Side-chain swaps in an antibody Fv against a YdhG-like domain-containing protein

The target was a YdhG-like domain-containing protein from Actinomycetota.

Target sequence: MGVVDDALAELPEADRECLQHVIEIARQLVPEATEGMSYGMPALKLDGKPLLGVVAAAKHLSVFPFSPEVVEAVAGRLAGFSLSKGTIRFTAEHPIPDDVVEDVVRLRQAEIRK

Starting Fv, numbered sequentially along each chain: VH: QVQLVQSGAEVKKPGASVKVSCKASGYTFTDFNMHWVRQAPGQGLEWMGYINPKNGDTKYHQNFKDRVTMTRDTSISTAYMELSRLRSDDTAVYYCARQLRSSPDALHLAYWGQGTTVTVSS VL: DIVMSQSPSSLSASVGDRVTITCKSSQSLYNPVIYLFELAWYQQKPGKSPKLLIYWADFLQSGVPDRFSGSGSGTDFTLTISSLQPEDFATYYCQQSYKGLTFGQGTKLEIK

Backbone model:
Amino acid sequence: MGVVDDALAELPEADRECLQHVIEIARQLVPEATEGMSYGMPALKLDGKPLLGVVAAAKHLSVFPFSPEVVEAVAGRLAGFSLSKGTIRFTAEHPIPDDVVEDVVRLRQAEIRK
Amino acid sequence: QVQLVQSGAEVKKPGASVKVSCKASGYTFTDFNMHWVRQAPGQGLEWMGYINPKNGDTKYHQNFKDRVTMTRDTSISTAYMELSRLRSDDTAVYYCARQLRSSPDALHLAYWGQGTTVTVSS
Amino acid sequence: DIVMSQSPSSLSASVGDRVTITCKSSQSLYNPVIYLFELAWYQQKPGKSPKLLIYWADFLQSGVPDRFSGSGSGTDFTLTISSLQPEDFATYYCQQSYKGLTFGQGTKLEIK
């Protein structure tokens, strides 16, 4: 169990399982990614750069690809979600579709590797 | 449950020193910076500085750096703030507060001690 | 230090009112790595410790009622209470954490 799983362990079950699922998709796509903390959030890192971070707030969960361009690239497939420049907000009851999570990870991986 | 319990009220004369303690429980003490914030009667909040309990490194606000010393004892999960050469305008409630997140960049203060009243009078 | 100016300094309102409190910083609080603003809001009742309400300008802290919300960008930020409750009469502080920490002077919210 890594730093990311430890940080999620204290969340309510639905939130924990939802964020663990997102992280597992990222681990499968980028198995060489390492775990850590980036800017106060649990994150997967690739080549020393943050690949994907996750946060649980009182009323939502968030995915941070650390890239406004990645969020913009998938925005058209996220009707009904609240987006900001560098974050995608969702809930365990209305999760990000798996194929969108996959594309977020792939796009961010490509940015890190140029 | 994160809990910060501070030492009791102090009455001091000008020129003395005070050392306030803050005992932490419910989390890994060394993973999060501990901040100190004071509030004079009827006034707002004034940040004094923080300590990284893992290595003891400190950052002090310029207004306090020549009079404040922040320390910790990791064996009892306790942070300390000592303020020397006290003056009457140091009369305040002194709070310890822990950051929400463990990163040095995340300075949102989510957990607060109950406060310690320090009165400085002749 | 980044100066944090709150307005109004005090405010009287009735239960059920919508209340807004503003906070202005002397420089941008934008963190370009995470694309968020390093701005927090605290509530403090007399004789009590401050309580974190909002961080990163609009993230609600766990255990805070959803009638509280934050908004703003750059240097201008707002705390909103959508329907004021009796327990909301308190002093509210904004706080920047972009360079060190500084608090606003506070806004005292009183019952009308």

All structures and binding outcomes described here were predicted computationally, and none was measured.

The first design, VH R101F, had lower predicted affinity than the starting Fv, which remained the parent. In CDR-H3, VH R101 had hydrogen-bonded to the backbone of target G40 and packed against target G40 and V55. Phenylalanine kept only the packing at G40, and its inability to donate a side-chain hydrogen bond may have contributed to the decline.

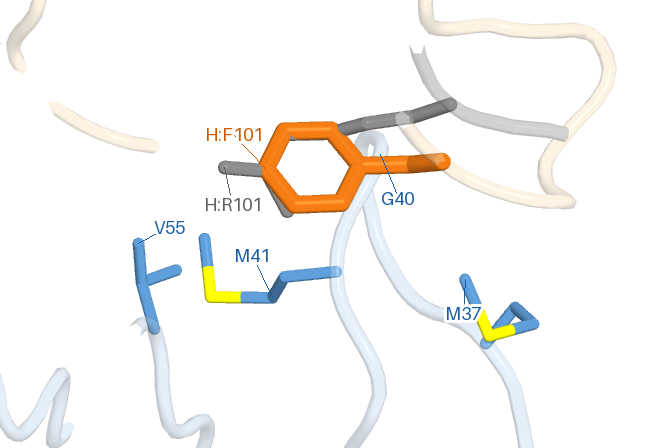
VH R101F, with the old side chain in gray, the new one in orange, and target M37, G40, M41 and V55 in blue. The close-ups each come from a single predicted structure, whose polar contacts are dashed; the discussion ignores those that don't recur across predictions.

In the VL Y55L design, modelled recognition of the target was poorer. This framework tyrosine had grazed target V55, A56 and A57, whereas leucine made no consistent contact. CDR-H3 gained contacts with target M37 and G40, but these apparently did not compensate for the missing ring.

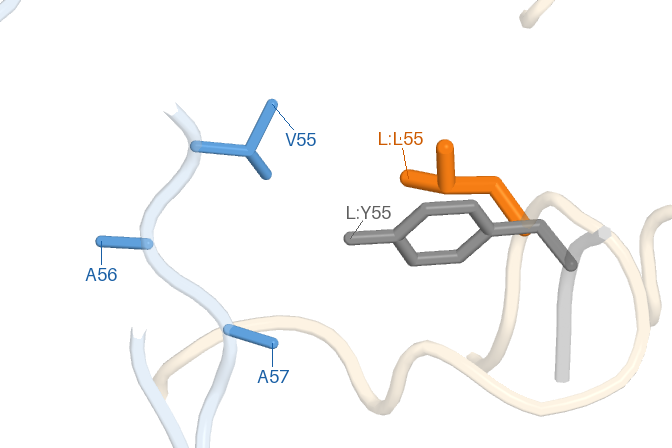
VL Y55L beside target V55, A56 and A57.

The CDR-H3 swap VH S102Q was predicted to help binding, and this design became the parent. Glutamine, like serine, only brushed target M37, while the neighbouring VH S103 lost its hydrogen bond to the backbone of target G40. The contacts did not explain the gain.

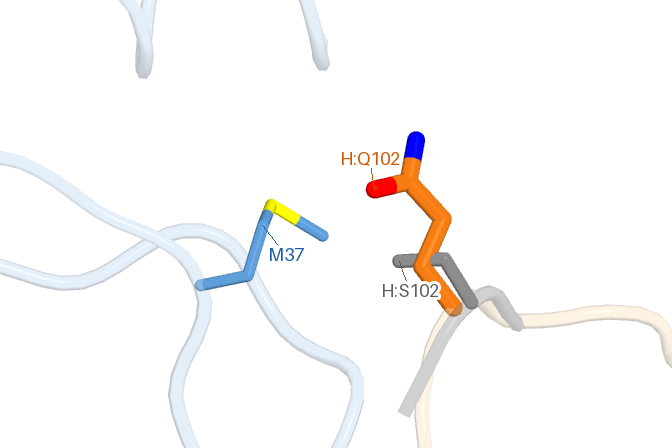
VH S102Q with target M37.

With VL Y55D, predicted affinity fell far below that of the parent. The light contact with target V55, A56 and A57 disappeared, although VL W56 gained packing against target M41. Since leucine had also done poorly here, the tyrosine ring may have supported the adjacent CDR-L2, with a charge near nonpolar target residues adding a further cost.

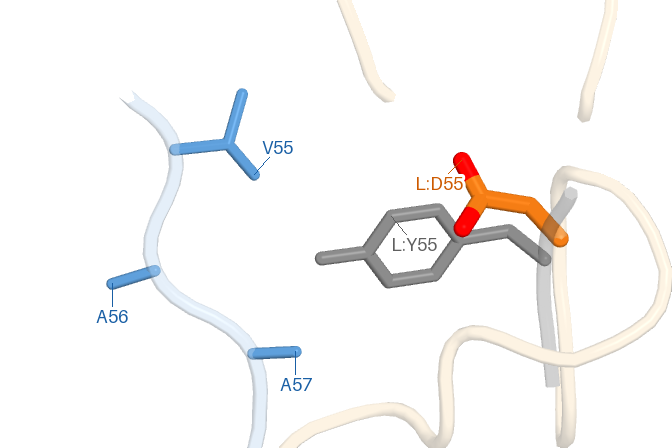
VL Y55D beside target V55, A56 and A57.

In the VH R101Y design, computed recognition was much poorer. Tyrosine lay against target G40, as arginine did in the parent, so the contacts offered little explanation. Together with the phenylalanine result, this suggested that the site suited a flexible, positively charged side chain better than an aromatic ring.

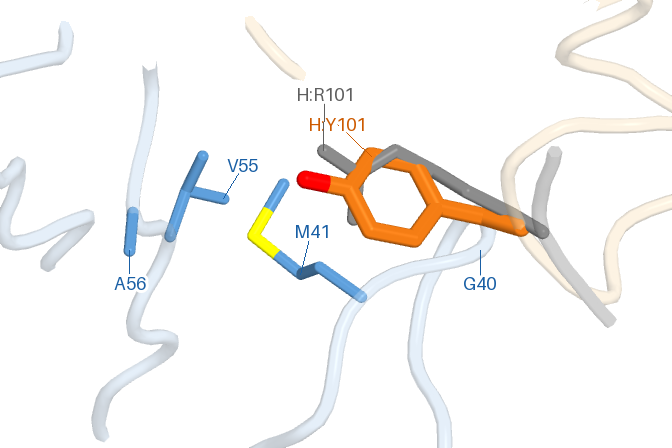
VH R101Y with target G40, M41, V55 and A56.

The pair VH R101Y+Q102Y appeared to hurt binding in the prediction. VH Y101 held no stable contact with the target, while VH Y102 packed against target A7 and P42 where glutamine had skimmed target M37. The decline was smaller than with VH R101Y alone, so the new packing may have offset part of the loss.

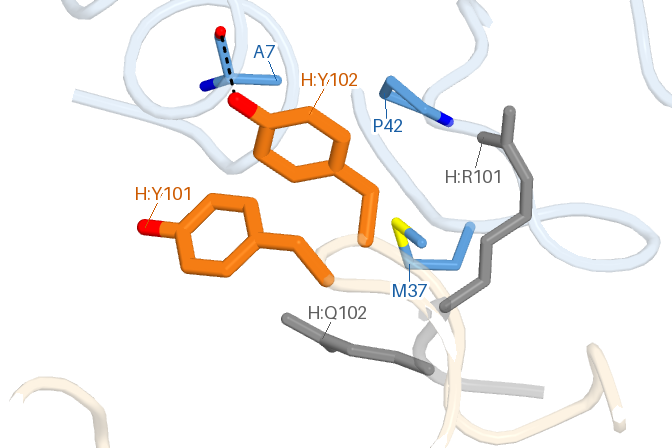
VH R101Y+Q102Y with target A7, M37 and P42, the old binder superimposed on the new pose.

With VL V33I in CDR-L1, predicted affinity stayed close to that of the parent, and the swap was not kept. Both branched, nonpolar side chains rested against target Y39, and the extra carbon reached no new partner.

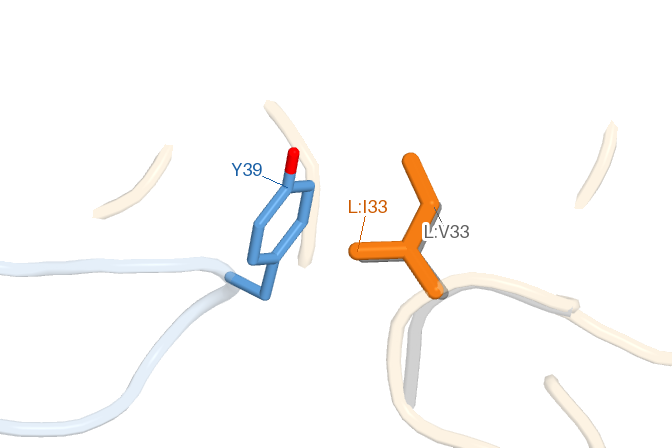
VL V33I with target Y39.

In the VL I34V design, modelled recognition was essentially intact, and the parent was again retained. The shorter side chain still packed against target Y39. VH A106 gained contact with that tyrosine, while VL W56 lost its packing on target V55. Either aliphatic residue thus seemed adequate at VL positions 33 and 34.

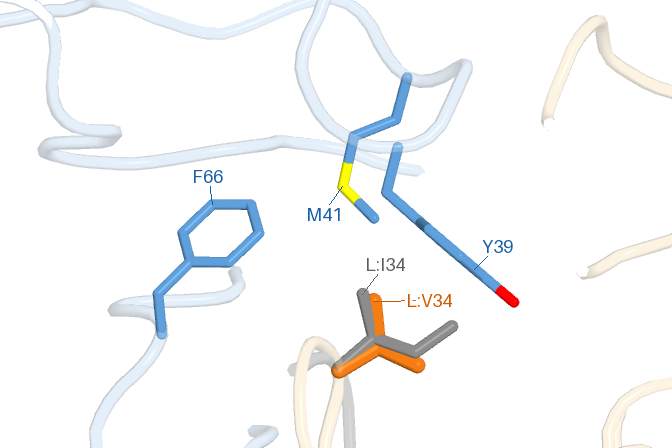
VL I34V with target Y39, M41 and F66.

The combination VH R101N+VL F59L was predicted to hurt binding severely. In the parent, VH R101 had contacted target G40, and VL F59 in CDR-L2 had packed against target V55, A57, H60, F64 and R89. The new design could not be placed reliably on the target, so its contacts could not be read. Shrinking both side chains plausibly removed useful surface, but neither swap could be blamed individually.

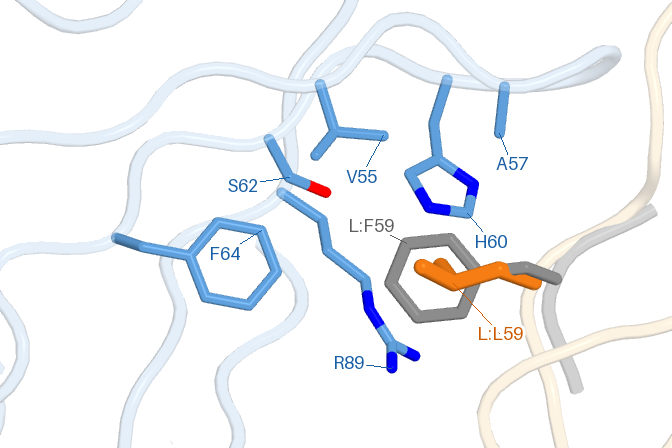
VL F59L with target V55, A57, H60, S62, F64 and R89.

With VH D105V in CDR-H3, predicted affinity declined. Aspartate and valine each made only marginal contact with target Y39, leaving the cause unclear. A β-branched, nonpolar residue may have suited the loop less well.

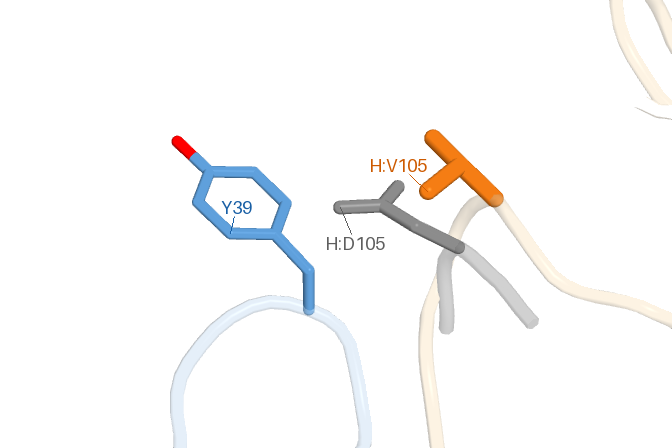
VH D105V with target Y39.

In the VL Y55L+Q61L design, computed recognition was far poorer. Leucine at VL position 55 again lost touch with target V55, A56 and A57, while VL position 61 in CDR-L2 grazed target A58 before and after. New packing of VH R101 on target M37 and VL W56 on target M41 did not rescue the design. The drop exceeded that for VL Y55L alone, but the parents differed, so the share due to VL Q61L was uncertain.

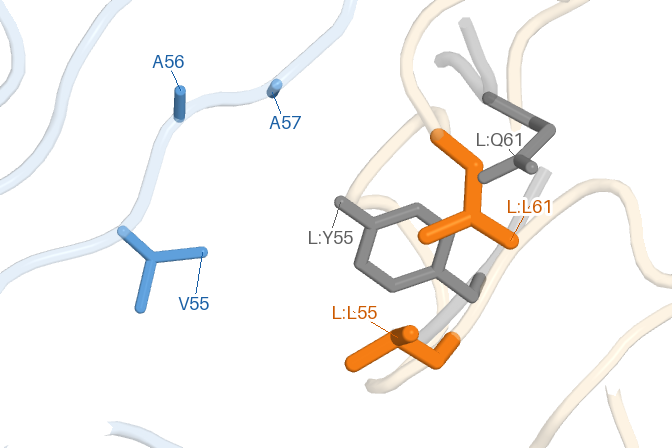
VL Y55L+Q61L with target V55, A56 and A57.

The CDR-L1 pair VL Y30L+N31H seemed to help predicted binding and was carried forward as the new parent. VL H31 packed against target Y39, where asparagine had made no lasting contact, and VL L30 skimmed target K85 as tyrosine had. VL I34 gained contact with target F64. Meanwhile, VL F59 lost its packing on target V55 and F64, and VL L60 lost its backbone hydrogen bond with target A58. Contact between the histidine and tyrosine rings was a plausible source of the gain, although neither swap was tested alone.

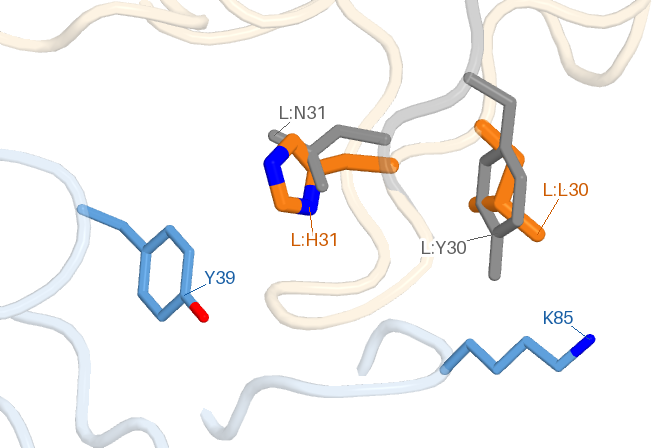
VL Y30L+N31H with target Y39 and K85.

With VH S103D in CDR-H3, predicted affinity fell below that of the new parent. Serine had only brushed target Y39 and G40, whereas aspartate packed against both and hydrogen-bonded to their backbone. VH Q102 also gained packing on target M37, and the bond between VL L60 and target A58 returned. These added contacts did not account for a decline, which may have reflected the cost of stripping water from a carboxylate.

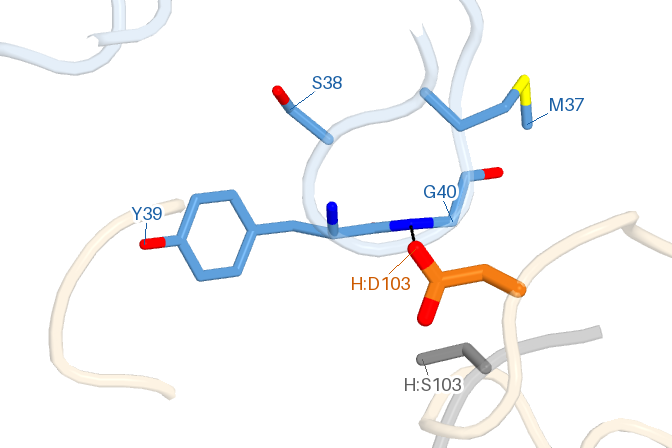
VH S103D with target M37, S38, Y39 and G40.

In the VH S103D+VL Q61N design, modelled recognition was poorer than in the parent. Aspartate again lay against target Y39 and G40, now without the hydrogen bonds, and VL N61 grazed target A58 as glutamine had. VL F59 gained contact with target V55 and S62, and VL L60 regained its bond to target A58. Because VH S103D had lowered predicted binding alone, it was the likelier cause.

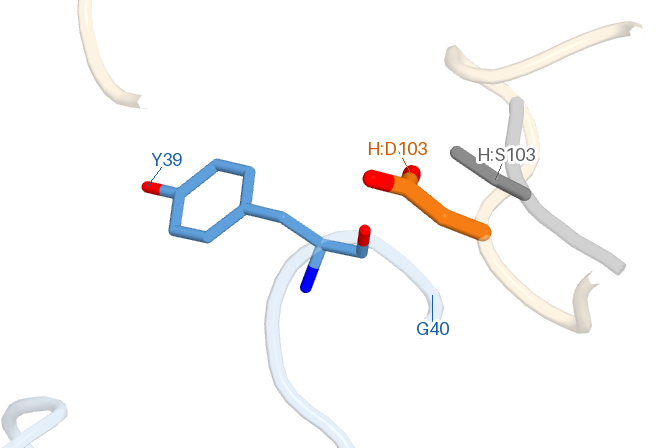
VH S103D with target Y39 and G40.

The best design overall combined VH S102Q with VL Y30L+N31H. Its predicted binding was far better than that of the starting Fv, and its interface was modelled with moderate confidence.

Final Fv: VH: QVQLVQSGAEVKKPGASVKVSCKASGYTFTDFNMHWVRQAPGQGLEWMGYINPKNGDTKYHQNFKDRVTMTRDTSISTAYMELSRLRSDDTAVYYCARQLRQSPDALHLAYWGQGTTVTVSS VL: DIVMSQSPSSLSASVGDRVTITCKSSQSLLHPVIYLFELAWYQQKPGKSPKLLIYWADFLQSGVPDRFSGSGSGTDFTLTISSLQPEDFATYYCQQSYKGLTFGQGTKLEIK

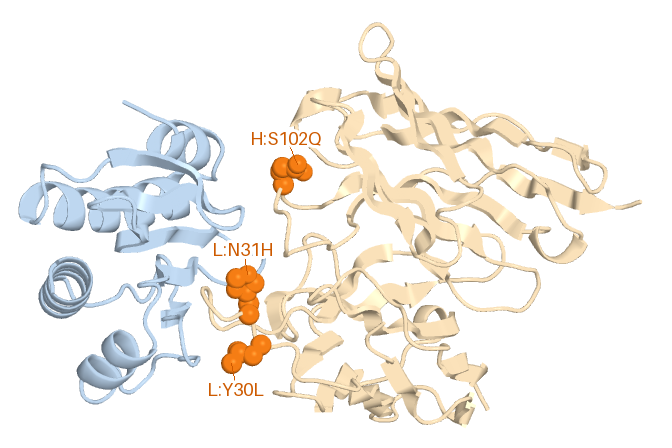
The final complex, with the target in pale blue, the binder in pale orange, and the side chains changed by VH S102Q and VL Y30L+N31H as orange spheres.

The predictions favored an interface carried by VL, with rings and aliphatic side chains in CDR-L1 covering the target's aromatic residues. VL H31, V33 and I34 gathered around target Y39, with I34 also reaching target F64 and F66. Valine and isoleucine had served about equally at VL positions 33 and 34. VL Y35 lay against target F66, P68, K85 and G86, and VL L36 against target F64 and T87. In CDR-L2, the acidic VL D58 formed a salt bridge with target R89, the aromatic VL F59 met target A57, H60 and R89, and VL L60 packed against target K59. VL Y35, L36, D58 and L60 were never varied, so their importance was inferred from contacts alone.

At the margins, the predictions favored tyrosine at VL 55 and, in VH, arginine at 101, glutamine at 102, serine at 103 and aspartate at 105. They disfavored aromatic rings at VH 101, leucine or aspartate at VL 55, aspartate at VH 103, valine at VH 105, and the pairing VH R101N+VL F59L. Lightly contacting residues were not necessarily safe to replace, and additional contacts did not reliably improve predicted binding.